Scientist: The target is a DUF1840 domain-containing protein from Inhella.

Its sequence is: MLTVFRSKAGADVLMVSAHAKALLEAMGREPAPQGVFRGPQLAEALANWAQWVPPPPAEAAPEETEDESPVTGLRQRAWPVCELLRRAQAQGVDVVWLPA

The starting minibinder is: SQEELIKLLLKAILLYKDRLKNAIVILVFRANEDGTNFVDIYFKREDDDDDDGEYEEATLVLDDEFNLKDVDKKKIKSAFKSEGINVKVIIKQ

Structure prediction before any mutation:
């Protein structure tokens, strides 16, 4: 249910796993339950995130009553993870993500 | 809802249950200028003179549904007291 983003560059960042999955996809990563941003992958993730555009709303799909989209509010939720990635990049350390 | 917030906080705190031994949990609720709501979770030991201060273990990202204006400090403290967890709640801005 929660995903932990962990690095020596800062405190853990905890996020609901569905939101973490959406963020990882937006950063160009496969949404595996765990993984690592290492070396140039940190810069790649931040660059992909800087270019990320939310998918267009479904033009005729009346499906919003089933579930909230994991990408709704993603820019707001991403900020603490992006800060951890920026700090990790600056310090030359990895960021891992793990299921809690 | 306040009950959903408390459940999420409890889940997050229990990831660090080894830190709960003789500790106060300090929850600092914050929003940045971009409207992101999150809570910083600190553990502070109470029980000896060798206390090396507060340690932030984690920042929990809150959903848009959790508005800082609606955070009820007393309800949070009371709920965690019934779980045996001493909590201090700080709301910034």
């Amino acid at each position: 249910m929660l995903t932990v983003f962990r690095s020596k560059a800062g405190a853990d960042v905890l996020m609901v796993s569905a939101h973490a999955k959406a963020l990882l996809e937006a950063m160009g990563r496969e949404p595996a339950p765990q993984g690592v941003f290492r070396g140039p992958q940190l810069a790649e993730a931040l660059a992909n995130w800087a270019q990320w555009v939310p998918p267009p709303p479904a033009e005729a799909a009346p499906e919003e009553t089933e579930d909230e989209s994991p990408v709704t509010g993603l820019r707001q939720r991403a900020w603490p993870v992006c800060e951890l990635l920026r700090r990790a990049q600056a310090q030359g350390v990895d960021v891992v993500w793990l299921p809690a | 809802s306040q009950e959903e917030l408390i459940k999420l906080l409890l889940k997050a705190i229990l990831l660090y249950k080894d830190r709960l031994k003789n500790a106060i949990v300090i929850l600092v609720f914050r929003a940045n200028e971009d409207g992101t709501n999150f809570v910083d979770i600190y553990f502070k030991r109470e029980d000896d003179d060798d206390d090396d201060g507060e340690y932030e273990e984690a920042t929990l990202v809150l959903d848009d549904e959790f508005n800082l204006k609606d955070v009820d400090k007393k309800k949070i403290k009371s709920a965690f007291k019934s779980e045996g967890i001493n909590v201090k709640v700080i709301i910034k801005q």

All structures and binding effects here are computed predictions, not measurements.

The first design changes the binder's Lys11 to Glu in helix 1 and Ala58 to Leu in strand 3. The originals touch the target's Leu2 and Asp12, respectively. Tell me plainly whether this helps or harms binding.

Colleague: It harms predicted binding. Both contacts persist and Leu58 reaches target Leu14, but binder Leu15 loses that residue and Glu57 loses its backbone hydrogen bond to target Asp12. Extra bulk at 58 may disturb the strand pairing.

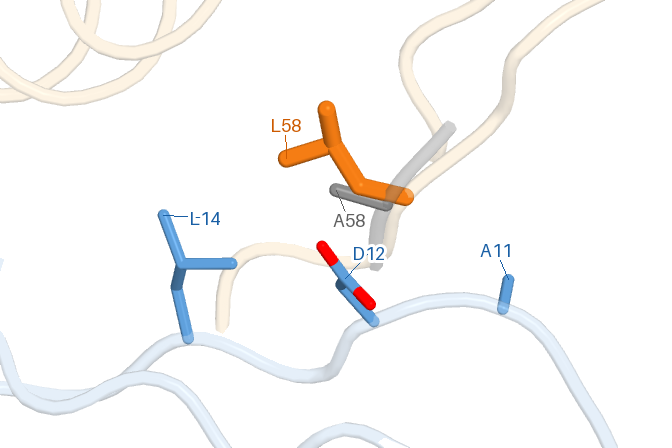
Ala58 to Leu beside target Ala11, Asp12 and Leu14, with the old side chain gray, the new one orange and target residues blue. In every panel, a dashed line is a polar contact in that particular model; the text follows the consensus of the predictions, so the two can differ.

Scientist: Back on the starting binder, Glu57 makes that backbone bond, while loop residue Leu62 grazes target Arg77. Would Glu57 to Asp with Leu62 to Phe hurt how it sticks?

Colleague: Yes, it's predicted to hurt. Asp57 loses the bond, Phe62 finds no lasting contact, and binder Lys11 and Leu15 leave target Leu2 and Leu14. The pair may unsettle both strand and helix.

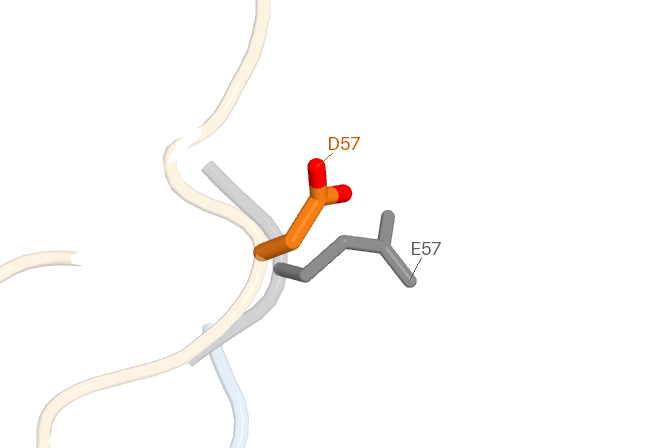
Glu57 to Asp, with no target residue near enough to be drawn.

Scientist: Binder Leu15 rests against target Leu14 and Ala100, and Leu60, in strand 3, against target Leu2 and Leu14. Should I worry about Leu15 to Gln with Leu60 to Phe?

Colleague: Yes, binding is predicted to worsen. Gln15 keeps only Ala100, although Phe60 adds target Met15. A polar amide or a bulky ring may fit poorly around the target's nonpolar Leu14, but this design cannot separate them.

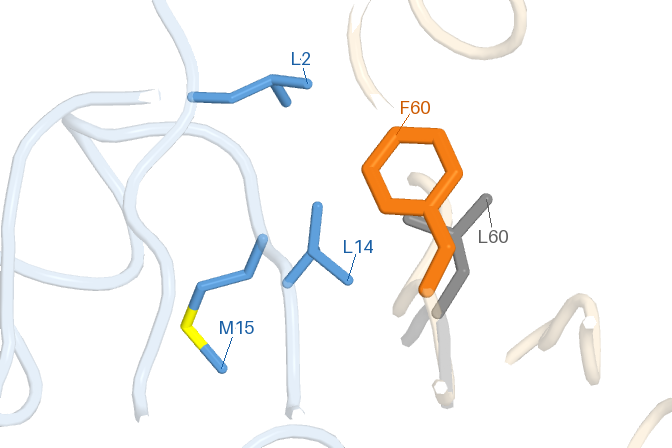
Leu60 to Phe with target Leu2, Leu14 and Met15.

Scientist: Binder Thr36, in strand 2, touches target Gln76, and loop residue Asn67 has no regular partner. Does Thr36 to Asn with Asn67 to Lys leave binding unchanged?

Colleague: Yes, essentially unchanged in the prediction, so the start remains the best design so far. Asn36 still meets Gln76, and Lys67 stays free of the target. One small polar residue seems to stand in for another at 36.

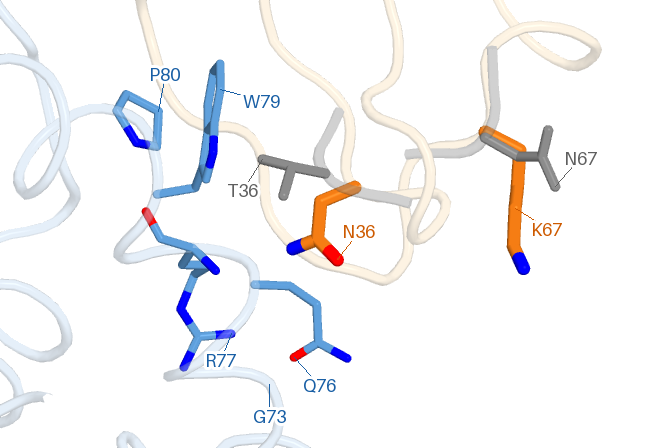
Thr36 to Asn and Asn67 to Lys, with target residues including Gln76, Arg77 and Trp79.

Scientist: In the binder's first helix, Leu8 contacts target Leu2, while Ala12 brushes target Leu2 and Leu14. Should we consider Leu8 to Gly with Ala12 to Val a downgrade?

Colleague: Yes, a predicted downgrade. Val12 settles against Leu14, but Gly8 loses contact, and binder Lys11 and Leu15 lose Leu2 and Leu14. Glycine removes a nonpolar side chain, and both new residues favor helices less, which could explain the disruption.

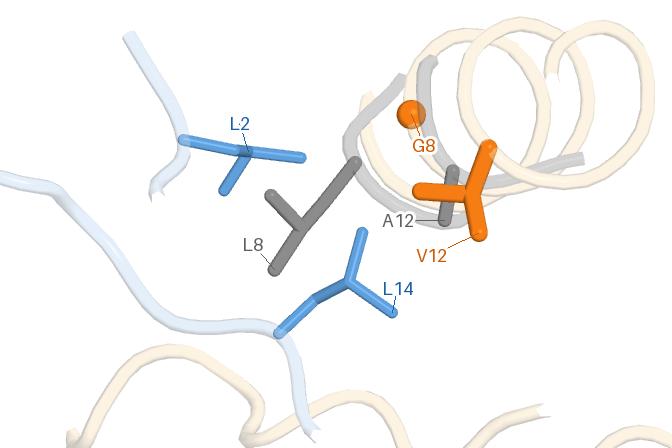
Ala12 to Val and Leu8 to Gly with target Leu2 and Leu14.

Scientist: Binder Glu56, in strand 3, has no stable target contact, and loop residue Asp63 hydrogen-bonds to target His19. Say what Glu56 to Ser with Asp63 to Glu does to the interaction.

Colleague: Nothing notable; the modelled interaction holds, and neither substitution is kept. Ser56 skims target Ala11, while Glu63 trades the hydrogen bond for contact with target Val16. Retaining the negative charge may make that trade tolerable.

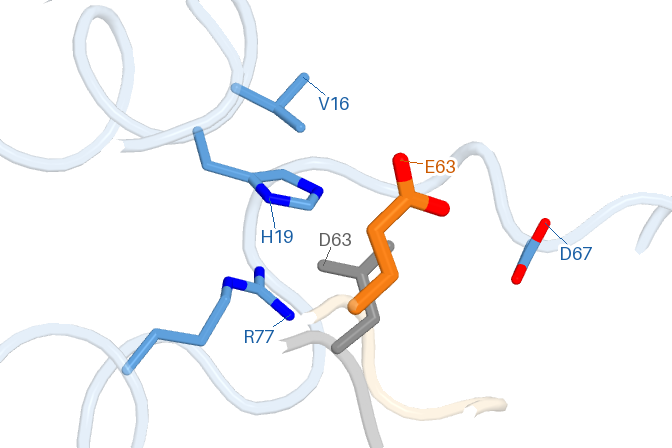
Asp63 to Glu with target Val16, His19, Asp67 and Arg77.

Scientist: Next are Asp34 to Gly and Glu57 to Leu. Asp34, in a binder loop, lightly touches target Gln76, and Glu57 pairs with target Asp12 through the backbone. Does this help or harm?

Colleague: It helps predicted binding, and this becomes the best design so far. Both contacts remain as they were, so they don't explain the gain. Removing acidic groups, one near the target's Asp12, might reduce repulsion.

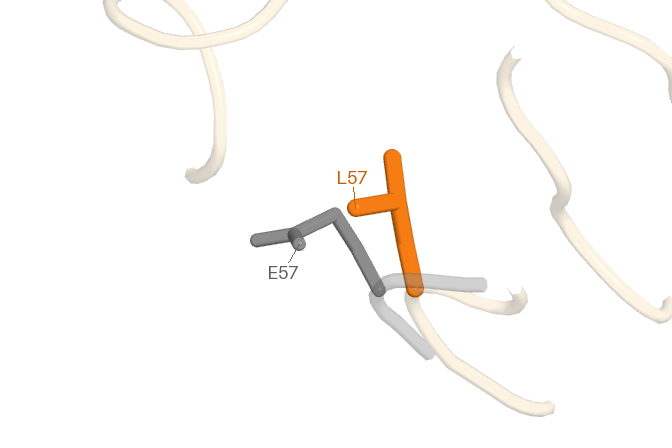
Glu57 to Leu, with no target residue close enough to show.

Scientist: Building on that, would Leu8 to Glu, Tyr16 to Lys and Glu56 to Met hurt? Leu8 meets target Leu2, Tyr16 in helix 1 lies against and hydrogen-bonds to target Asp12, and Glu56 now touches target Ala11.

Colleague: Yes, they're predicted to hurt badly. Positions 8 and 56 keep their partners. Lys16 forms a salt bridge with Asp12 but sits near the target's positive Arg6, and binder Leu15 and Ala58 lose target Leu14. Losing the ring, repulsion from Arg6 and a charge against Leu2 could all contribute.

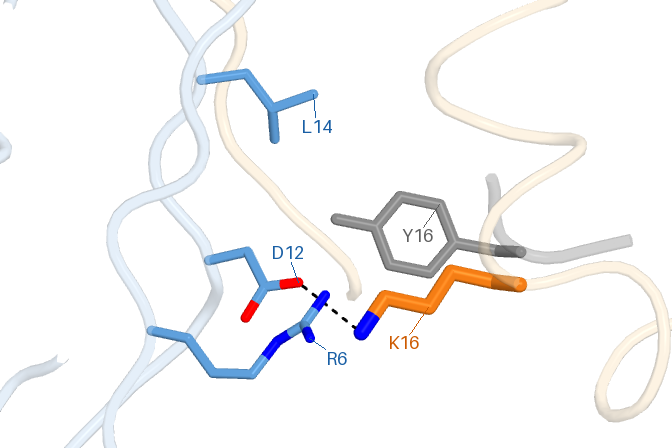
Tyr16 to Lys with target Arg6, Asp12 and Leu14.

Scientist: Binder Gly34 grazes target Gln76, and Glu56 rests on target Ala11. I'm worried Gly34 to Ser with Glu56 to Phe might wreck binding. Should I be?

Colleague: No, the prediction leaves binding about the same, and the pair isn't carried forward. Ser34 meets Gln76 more fully, and Phe56 stays on Ala11. The ring finds no further partner, which may be why it offers little.

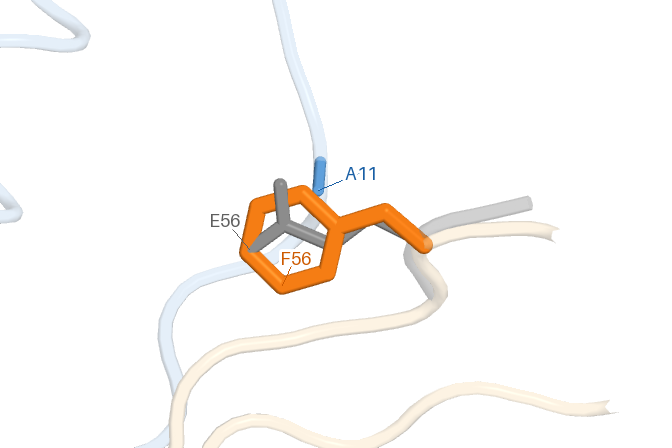
Glu56 to Phe beside target Ala11.

Scientist: Does Gly34 to Ile with Asp63 to His leave binding unchanged? These binder loop residues currently just brush target Gln76 and His19, respectively.

Colleague: No, predicted binding goes down. Ile34 lies against target Gln76 and Trp79, binder Phe38 moves from target Pro80 to Trp79, and His63 makes only glancing contacts. The rearrangement, or losing the acid at 63, may cost more than the new contacts provide.

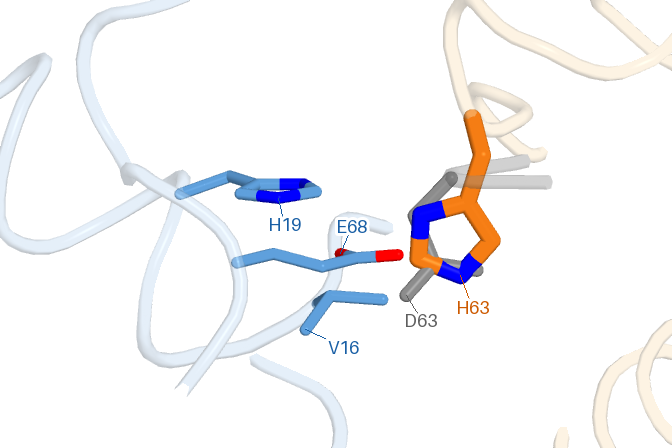
Asp63 to His with target Val16, His19 and Glu68.

Scientist: Is Tyr16 to Gln with Asp63 to Leu a downgrade from the best design so far? Tyr16 both leans on and hydrogen-bonds to target Asp12, while Asp63 skims target His19.

Colleague: Yes, a computed downgrade. Gln16 keeps the hydrogen bond without the packing, Leu63 has no lasting contact, and the binder shifts on the target. A hydrogen bond alone may not replace tyrosine, though position 63 could share the blame.

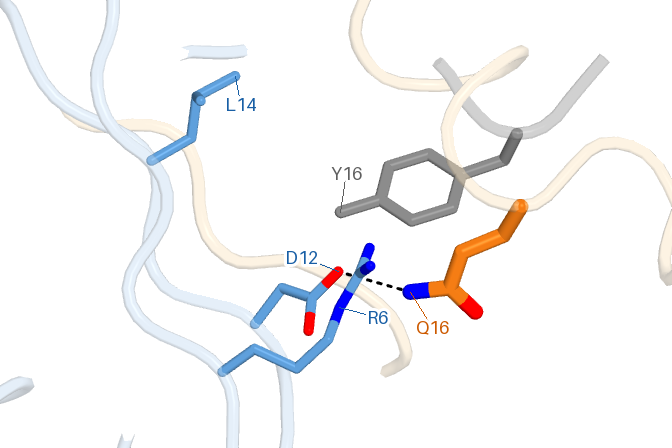
Tyr16 to Gln with target Arg6, Asp12 and Leu14.

Scientist: Binder Thr36 sits against target Gln76 and Arg77, and Glu56 against target Ala11. What does Thr36 to Gly with Glu56 to Lys do to the interaction?

Colleague: It tightens the modelled interaction, and both substitutions join the best design so far. Gly36 only grazes Gln76 and Lys56 keeps Ala11, so the contacts offer no clear reason. More room beside the target helix, or a positive charge in the neighborhood of target Asp12, might help.

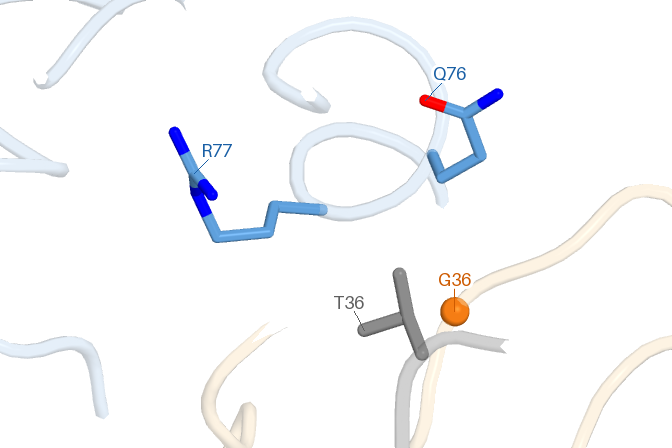
Thr36 to Gly with target Gln76 and Arg77.

Scientist: Binder Lys11 now touches target Met1 and Leu2, and loop residue Glu65 lies near the target's similarly charged Glu68. Plainly, does Lys11 to Glu with Glu65 to Lys help or harm?

Colleague: Neither, really, by the prediction, so they aren't kept. Glu11 retains Leu2, while Lys65 ends the like-charge pairing without gaining a partner. That repulsion was probably minor, perhaps screened by water.

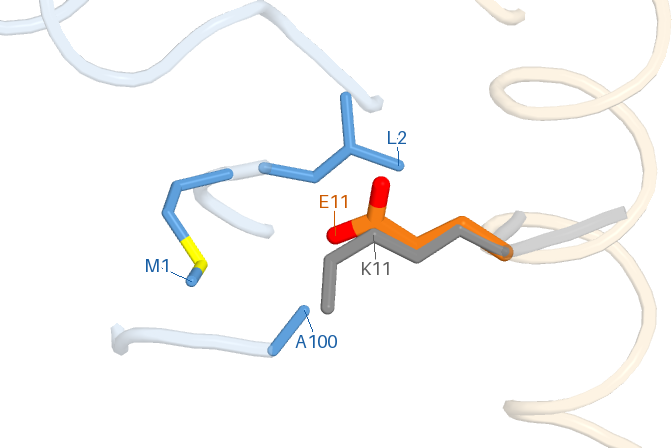
Lys11 to Glu with target Met1, Leu2 and Ala100.

Scientist: Would Lys11 to Glu hurt if paired with Leu15 to Ala? Lys11 has those same contacts, and Leu15 spans target Leu14 and Ala100.

Colleague: No, no real effect is expected, and the best design so far stands. Glu11 keeps Leu2 and hydrogen-bonds to the backbone of target Met1, while Ala15 retains only Ala100. Binder Leu60 gains target Leu2, possibly compensating. Either way, a large side chain at 15 seems dispensable.

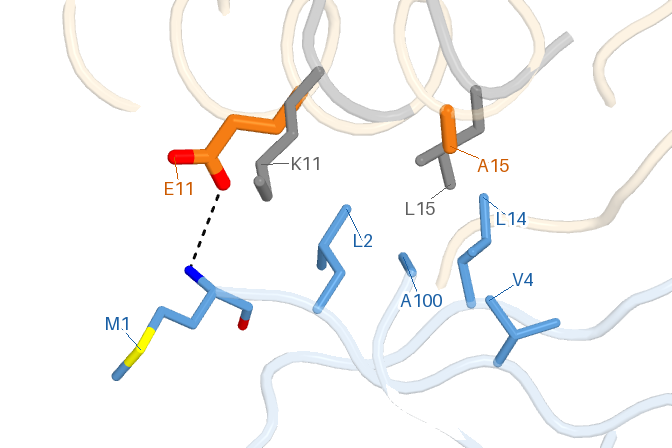
Lys11 to Glu and Leu15 to Ala with target Met1, Leu2, Val4, Leu14 and Ala100.

Scientist: Should I worry about Tyr16 to Met, Leu60 to His and Glu65 to Lys together? Tyr16 holds target Asp12, Leu60 covers target Leu14, and Glu65 is near target Glu68.

Colleague: Yes, binding is predicted to worsen greatly. Met16 loses Asp12, and Lys65 only brushes target Asp67. His60 keeps Leu14 and hydrogen-bonds to its backbone, but binder Leu15 and Ala58 both lose it. Removing tyrosine and making this nonpolar cluster more polar are both plausible causes.

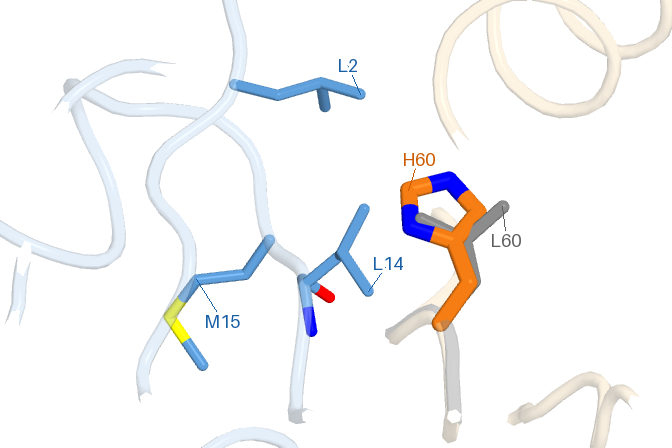
Leu60 to His with target Leu2, Leu14 and Met15.

Scientist: Binder Phe38, in strand 2, rests on target Pro80, loop residue Asp64 forms a salt bridge with target Arg77, and Ile91, in strand 4, has no regular target contact. Do Phe38 to Gln, Asp64 to Pro and Ile91 to Val leave binding unchanged?

Colleague: No, predicted binding goes up, and all three are carried forward. Gln38 hardly reaches Pro80, but binder Val61 now does. Pro64 nestles against target Gln76 and Arg77, and binder Asn32 and Glu33 gain target Trp79. Removing the ring and stiffening the loop may improve the fit to this helix, though no single substitution can be credited.

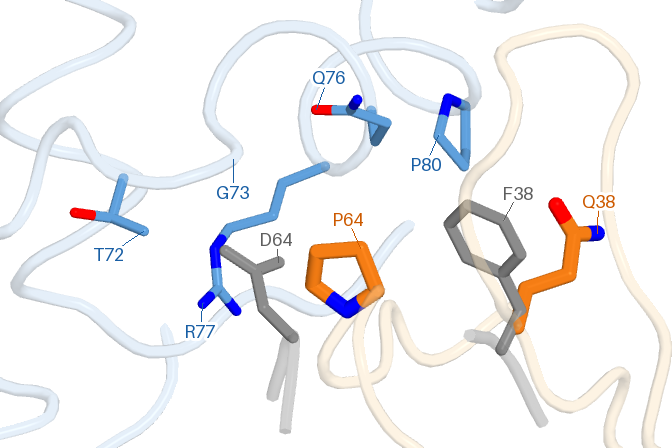
Asp64 to Pro and Phe38 to Gln, with target residues including Gln76, Arg77 and Pro80.

Scientist: Should Lys11 to Glu with Thr59 to Ile count as a downgrade from that design? Lys11 touches target Leu2. Thr59, in strand 3, makes backbone hydrogen bonds with target Asp12 and Leu14 and contacts target Pro80.

Colleague: No, it's essentially a lateral move in the prediction, and isn't kept. All those contacts survive. Backbone bonds need no particular side chain, and isoleucine, beta-branched like threonine, probably suits the strand equally well.

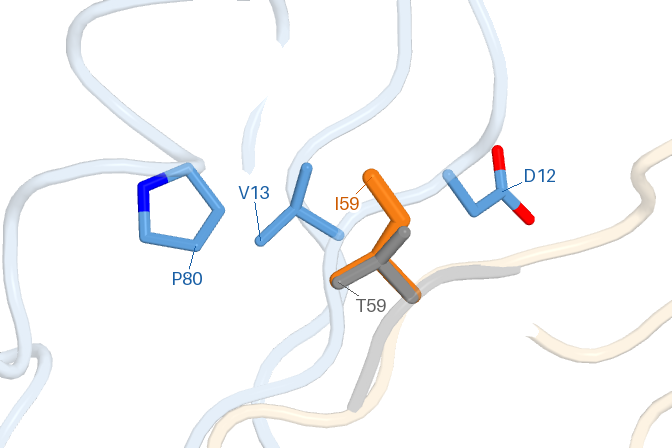
Thr59 to Ile with target Asp12, Val13 and Pro80.

Scientist: Binder Tyr16 hydrogen-bonds to target Asp12, and Ala58 tucks against target Asp12 and Leu14. Say what Tyr16 to Asn with Ala58 to Lys does.

Colleague: It loosens the predicted interaction. Asn16 loses contact, presumably being too short. Lys58 keeps both partners and forms a salt bridge with Asp12, but approaches target Arg6, while binder Leu15 loses Leu14. Crowding and repulsion may outweigh the bridge.

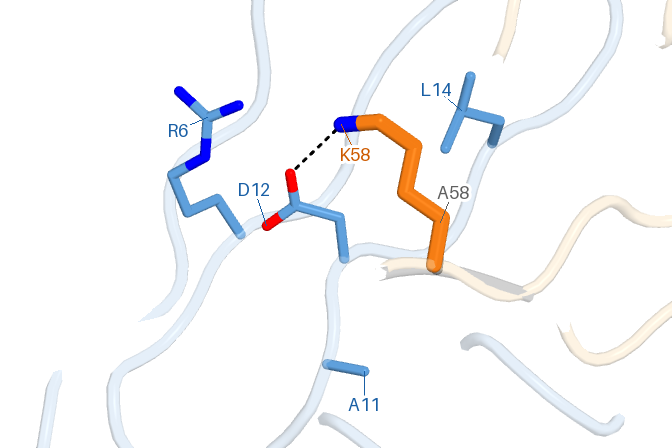
Ala58 to Lys with target Arg6, Ala11, Asp12 and Leu14.

Scientist: Which design is best overall?

Colleague: The one combining Asp34 to Gly, Thr36 to Gly, Phe38 to Gln, Glu56 to Lys, Glu57 to Leu, Asp64 to Pro and Ile91 to Val. It is predicted to bind far better than the start, and its interface is modelled with confidence.

Its sequence is: SQEELIKLLLKAILLYKDRLKNAIVILVFRANEGGGNQVDIYFKREDDDDDDGEYKLATLVLDPEFNLKDVDKKKIKSAFKSEGINVKVIVKQ

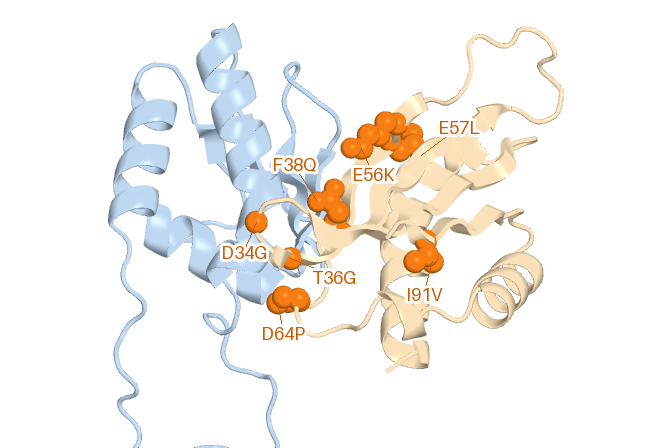
The final complex, with the target pale blue, the binder pale orange and side chains that differ from the start as orange spheres.

Scientist: So what does this target want from a binder?

Colleague: The predictions favor a strand whose backbone pairs with target Asp12 and Leu14 through binder positions 59 and 61, where beta-branched residues fit. Around it, they favor nonpolar leucines at 8 and 60 against target Leu2 and Leu14, a small alanine at 58, and tyrosine at 16 reaching Asp12. Binder positions 11 and 15 appear more tolerant, and lysine and leucine are favored over the glutamates at 56 and 57.

Facing the target helix from Gln76 to Pro80, the favored combination is glycines at 34 and 36, glutamine at 38 and proline at 64, with binder Asp63 forming a salt bridge to target Arg77.

Since substitutions always come in groups, these preferences are inferences. They argue against replacing binder Tyr16, adding bulk at 34 or 58, giving up the leucines at 8 and 60, or placing lysine at 16 or 58, where a bridge to target Asp12 also brings it close to target Arg6.